Scientist: The target is 50S ribosomal protein L22 from Candidatus Tremblaya phenacola.

Target sequence: MNTKVIYRCIQMSAQKVRSLSRGLNNVSASKATDILSFHKRKAACLLKRLIQSAVQNIVYIHSTNVTNLKIKAINVDKASSRLKPSPRAKGRVNYLEKQSCHVSIIIEVS

Starting binder: SELEELEKLLEKLERAEDITMRAVMPIMIYIVMVAPGDPEAQKKLKERIDKLDKILDKIEEMMEEVKEKIKELQ

Here is the predicted structure of the unmutated complex.
Amino acid sequence: MNTKVIYRCIQMSAQKVRSLSRGLNNVSASKATDILSFHKRKAACLLKRLIQSAVQNIVYIHSTNVTNLKIKAINVDKASSRLKPSPRAKGRVNYLEKQSCHVSIIIEVS
Amino acid sequence: SELEELEKLLEKLERAEDITMRAVMPIMIYIVMVAPGDPEAQKKLKERIDKLDKILDKIEEMMEEVKEKIKELQ
């Protein structure tokens, strides 16, 4: 059974999250947390917290005590369509403030 | 144009960051999944991670400098 949890407007570059997520496919949620705990980067800490939140959400909503939750996939979409500045017209500070992404975590309950 | 060249440089730096972060992941996976009982291997692998992390620090510094120059031209 696959369950999808979506986190919108996360204040992190989509590329940074994608770089970390590619190695986590088919890894148990507990092992993914352990792996991400070795990373010092903010993106690793963020992704770890999103995974932990997704696991808690699944346990609560499905009233399950499954300990074998696996990360099936982590999909990351850039959330820049509203905030992408024009390179010619923009000298504003907020050009970089709006780097954000949508993170979808697909968890398999086995 | 100078702006276009800076934007291309930023893309190269973002690519380098991506490659470097992806190089760290297999090392972390190996430490967690394969080498818990081998402290000498763990020490060497953690040193490798530290070197890659320093490279990431340099890449981030360069990206911030490029972003500042792009902001000045916009």

Colleague: All structures and binding outcomes here come from computation rather than measurement.

Scientist: What does E14Q do? The binder's Glu14, on helix 1, only grazes target Gln15.

Colleague: Predicted binding is about the same. Gln14 makes no lasting contact, so the charge here seems to matter little. The starting design remains the incumbent, our best so far.

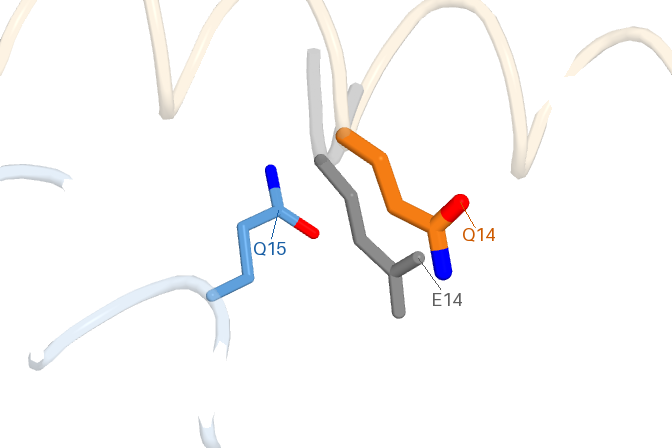
E14Q near target Gln15, with the old side chain gray, the new one orange and target residues blue. Here and below, any dashes link polar atoms that lie close in one sampled model; the text goes by what most predictions agree on, which may be fewer bonds.

Scientist: And M28F? Met28, also on helix 1, rests against the target's Phe38 and His39.

Colleague: Predicted affinity is essentially unchanged, and the incumbent stays. Phe28 touches the same pair, and binder Asp53 gains a backbone hydrogen bond to target Arg41. One large hydrophobic side chain apparently substitutes for another.

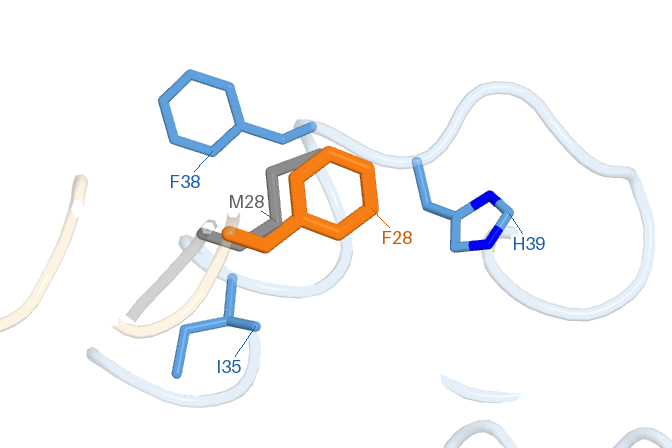
M28F with target Ile35, Phe38 and His39.

Scientist: What about M28A, trimming that same methionine to a methyl group?

Colleague: Predicted binding is much stronger, and this mutant becomes the incumbent. Ala28 touches target Ile35 instead. Binder Met21 now reaches target His39, adding a backbone hydrogen bond, and binder Met25 reaches target Leu36. Removing bulk probably lets the helix settle closer.

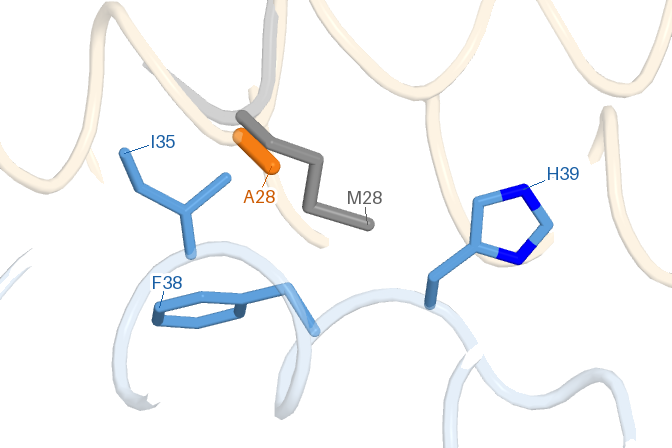
M28A with target Ile35, Phe38 and His39.

Scientist: Next is D53P, on helix 2. Asp53 lies against target Lys40 and forms a salt bridge with target Arg41.

Colleague: Computed binding goes down sharply. Pro53 has a backbone hydrogen bond to Arg41, but the salt bridge is gone and contacts shift elsewhere. Proline lacks both the charge and the amide hydrogen a helix needs, so either could be responsible.

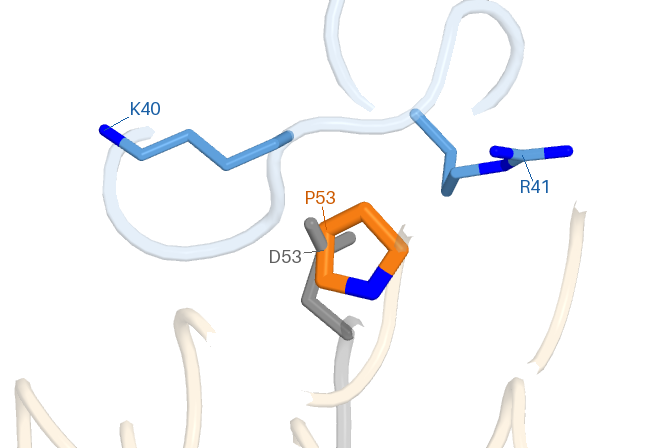
D53P with target Lys40 and Arg41.

Scientist: How about M21L+R22E+K46R+E60M? On the target, Met21 touches Lys16, Leu20 and His39, while our Arg22 meets Ser19 and the target's own Arg22. Lys46 touches Phe38, and Glu60 pairs with Arg41.

Colleague: That is a far poorer predicted binder. Leu21 touches only His39, without the hydrogen bond. Glu22 hardly reaches Ser19, Arg46 still meets Phe38, and Met60 gives up the salt bridge. These losses plausibly outweigh any relief of repulsion between the arginines, though no single swap can be blamed.

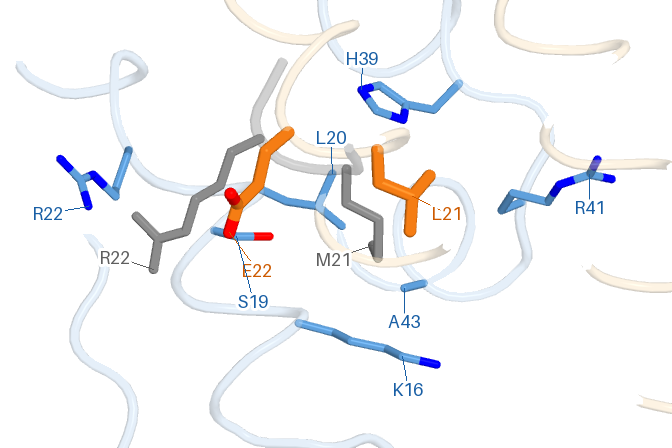
M21L+R22E with target Lys16, Ser19, Leu20, Arg22, His39, Arg41 and Ala43.

Scientist: And A28L+M33L+I49A+K51E? Ala28, Met33 and Ile49 touch target Ile35, Lys31 and Phe38 respectively, while Lys51 has no regular partner.

Colleague: Predicted affinity decreases greatly. Leu33 retains Lys31, Ala49 loses Phe38, and Glu51 stays unengaged. Leu28 sits against Phe38 and His39 as methionine did, and the contacts that Met21 and Met25 gained with M28A disappear. Renewed bulk at 28 is a likely contributor.

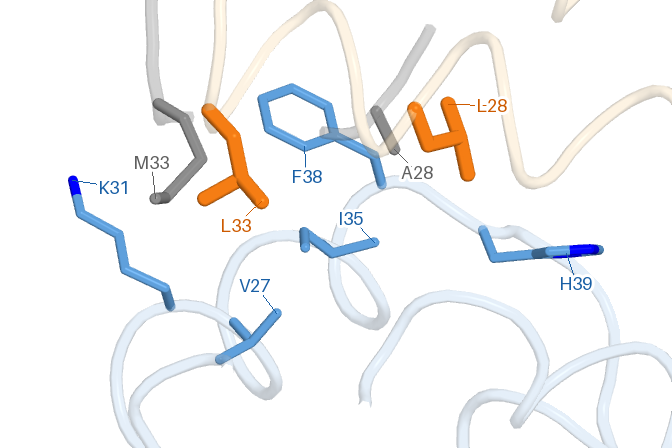
A28L+M33L with target Val27, Lys31, Ile35, Phe38 and His39.

Scientist: Then A28D+I31L+V32F+D50N? On the target, Ala28 contacts Ile35 and Ile31 contacts Phe38. Val32 nestles among Lys31, Asp34, Ile35 and Phe38, and Asp50 pairs with Lys40.

Colleague: Predicted binding is much weaker, with no reliable placement of the binder from which to read contacts. Burying a charge at 28, crowding position 32 or neutralizing Asp50 might each contribute.

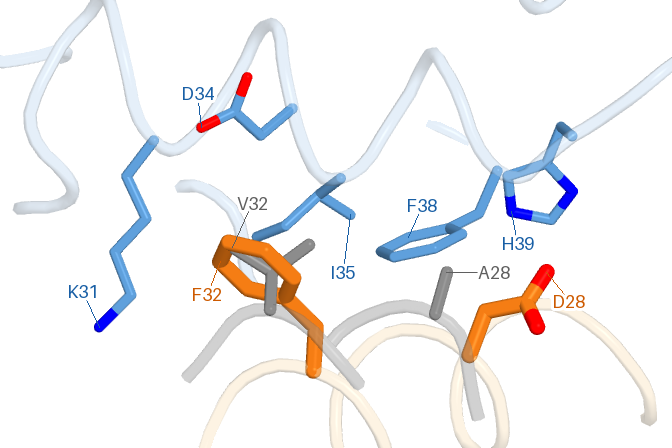
V32F+A28D with target Lys31, Asp34, Ile35, Phe38 and His39.

Scientist: What of V24I+A28S+K46R+I49F? Our Val24 touches target His39, Ala28 touches target Ile35, and Lys46 and Ile49 both touch target Phe38.

Colleague: Computed binding holds roughly level, so the M28A design remains the incumbent. Ile24 and Arg46 keep those partners. Ser28 and Phe49 both meet Phe38 and His39, with the serine hydrogen bonding to His39. Binder Asp53 and Asp57 gain salt bridges to target Lys40, but Met21 loses target Lys16 and His39. Gains and losses may cancel.

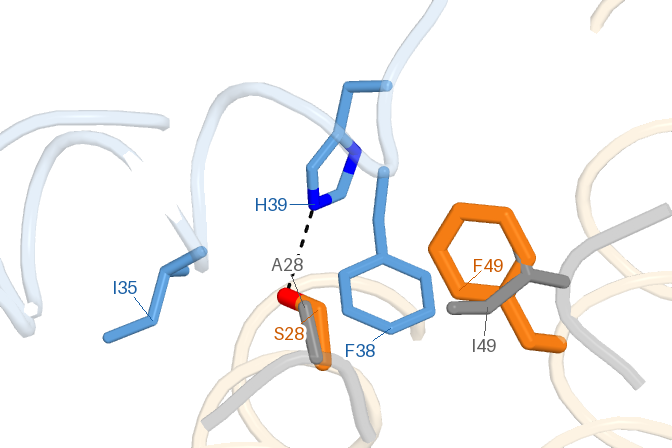
A28S+I49F with target Ile35, Phe38 and His39.

Scientist: And V24I alone, enlarging the valine beside target His39?

Colleague: Predicted affinity hardly moves, and the swap isn't kept. Ile24 still meets His39, while binder Ile49 slips off target Phe38. There seems to be room for the extra carbon, but no clear reward.

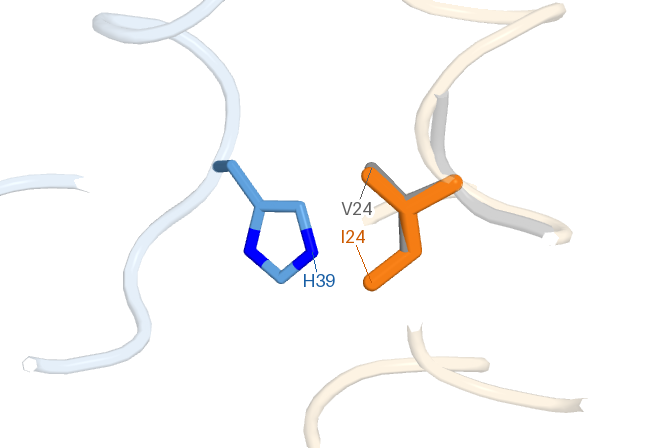
V24I with target His39.

Scientist: What about V66T? Val66, on helix 2, has no persistent target contact.

Colleague: It is an equally good predicted binder, so the incumbent stands. Thr66 makes no contact either, which probably explains the tolerance. Ile49 again leaves target Phe38, suggesting that contact is dispensable.

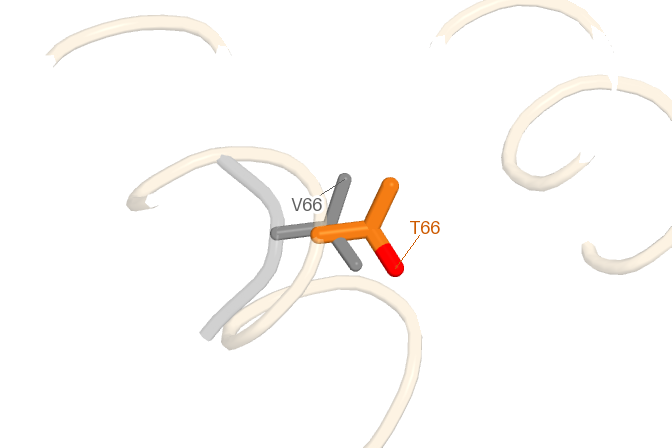
V66T, with no target residue close enough to draw.

Scientist: Next, E14D+R22A+K46F+D57N. Glu14 has no stable partner. Our Arg22 lies against target Ser19 and Arg22, Lys46 touches target Phe38, and Asp57 pairs with target Arg41.

Colleague: Computed binding goes down. Asp14 stays free and Phe46 keeps Phe38. Ala22 only skims Ser19, binder Asp18 loses its hydrogen bond to that serine, and Asn57 replaces a salt bridge with a hydrogen bond. Looser contact at Ser19, Arg41 or both could account for it.

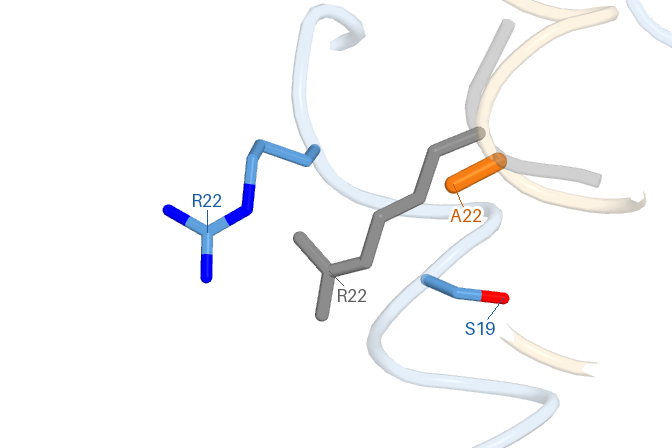
R22A with target Ser19 and Arg22.

Scientist: And R22A+V24A+A28K+V32L? On the target, these positions respectively contact Ser19 and Arg22, His39, Ile35, and the patch from Lys31 to Phe38.

Colleague: Predicted affinity decreases steeply, and no dependable binding arrangement emerges. A long, charged lysine may fit badly where alanine sat, but the swaps can't be separated here.

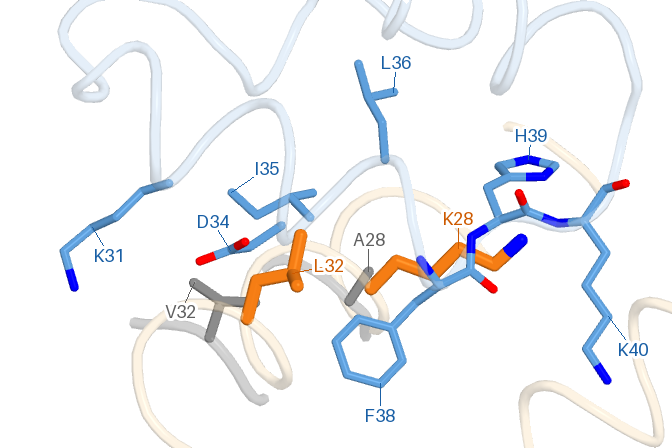
V32L+A28K laid onto the incumbent's pose, with target Lys31, Asp34, Ile35, Leu36, Phe38, His39 and Lys40.

Scientist: What does V24A do by itself, shortening the side chain against target His39?

Colleague: Predicted binding is far weaker. Ala24 scarcely reaches His39, Met21 loses its packing and hydrogen bond there, and our Arg22 comes off target Ser19. Valine's bulk seems to support the neighboring contacts too.

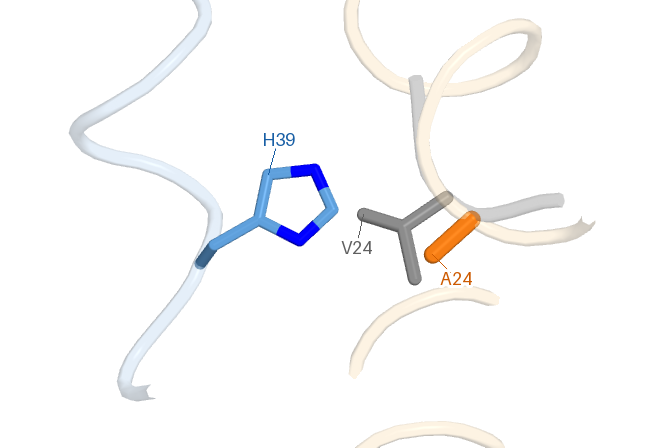
V24A with target His39.

Scientist: And K71R? Lys71, near the end of helix 2, brushes target Arg88 and Asn94.

Colleague: Computed binding is much as before, and the incumbent is retained. Arg71 sits near the similarly charged Arg88, and Ile49 loses target Phe38. Keeping a positive charge at the interface's edge probably changes little.

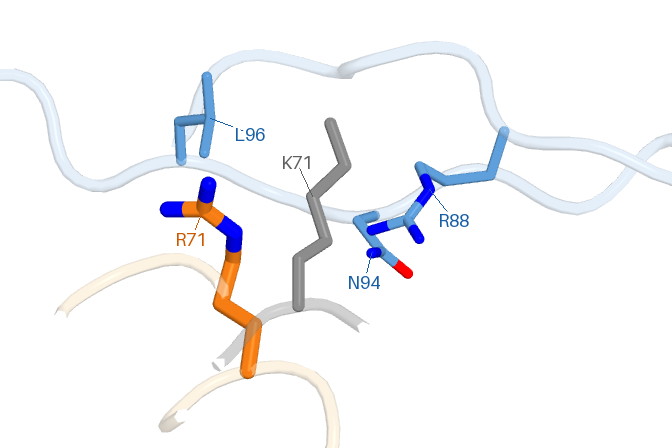
K71R with target Arg88, Asn94 and Leu96.

Scientist: How about E14Y+V24I+P26A+I31R? Glu14 and Pro26 have no consistent target contact, Val24 touches target His39, and Ile31 touches target Phe38.

Colleague: This is a better predicted binder and becomes the incumbent. Tyr14 makes a backbone hydrogen bond with target Gln15, Ile24 and Arg31 keep their predecessors' partners, and Ala26 stays clear of the target. Binder Met25 gains target Ile35, while Asp18 leaves Gln15, and Lys46 and Ile49 stop packing against Phe38. Replacing proline may steady helix 1, and arginine can stack on an aromatic ring. V24I alone was neutral, but the credit can't be assigned further.

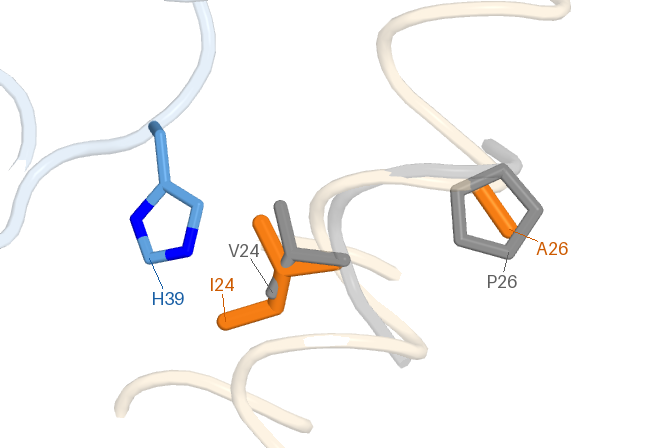
V24I+P26A with target His39.

Scientist: And I24N, where that isoleucine leans on target His39?

Colleague: Predicted affinity decreases. Asn24 still touches His39, but Met21 no longer packs against it. A polar amide probably suits this spot less well than a branched hydrocarbon.

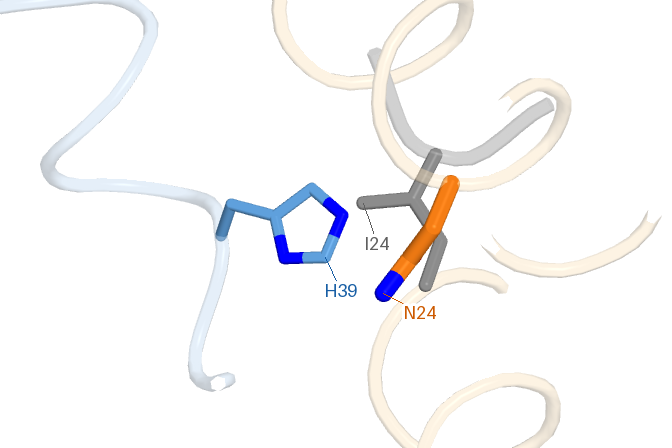
I24N with target His39.

Scientist: Which design comes out best overall?

Colleague: The one carrying E14Y+V24I+P26A+M28A+I31R. Its predicted binding is far stronger than the starting design's, and its interface is modelled with confidence.

Final binder: SELEELEKLLEKLYRAEDITMRAIMAIAIYRVMVAPGDPEAQKKLKERIDKLDKILDKIEEMMEEVKEKIKELQ

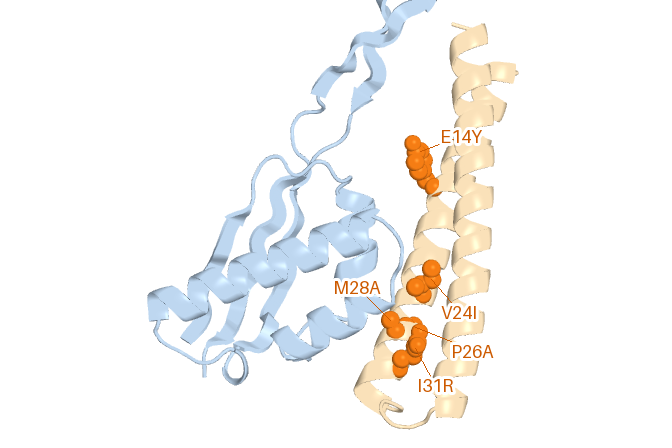
The final complex, with the target pale blue, the binder pale orange and side chains differing from the start as orange spheres.

Scientist: So what does this target want from a binder?

Colleague: The predictions favor a close-fitting, largely hydrophobic helix 1, with binder Met21, Met25, Ile29 and Val32 covering the target surface around Leu20, Ile35, Phe38 and His39. Position 28 does best small, as alanine, with serine tolerated in one combination. Position 24 needs valine or isoleucine against target His39.

Around that core, the favored design keeps Asp18 and Arg22 at target Ser19, and has Tyr14, Ala26 and Arg31, whose benefit appears only as part of a group. On helix 2, acidic Asp50, Asp53, Asp57 and Glu60 complement target Lys40 and Arg41.

The predictions argue against bulk at 28, alanine or asparagine at 24, and proline at 53. Charge at 28, larger residues at 32 and neutralizing the other acids also look risky, though that evidence comes only from combined swaps.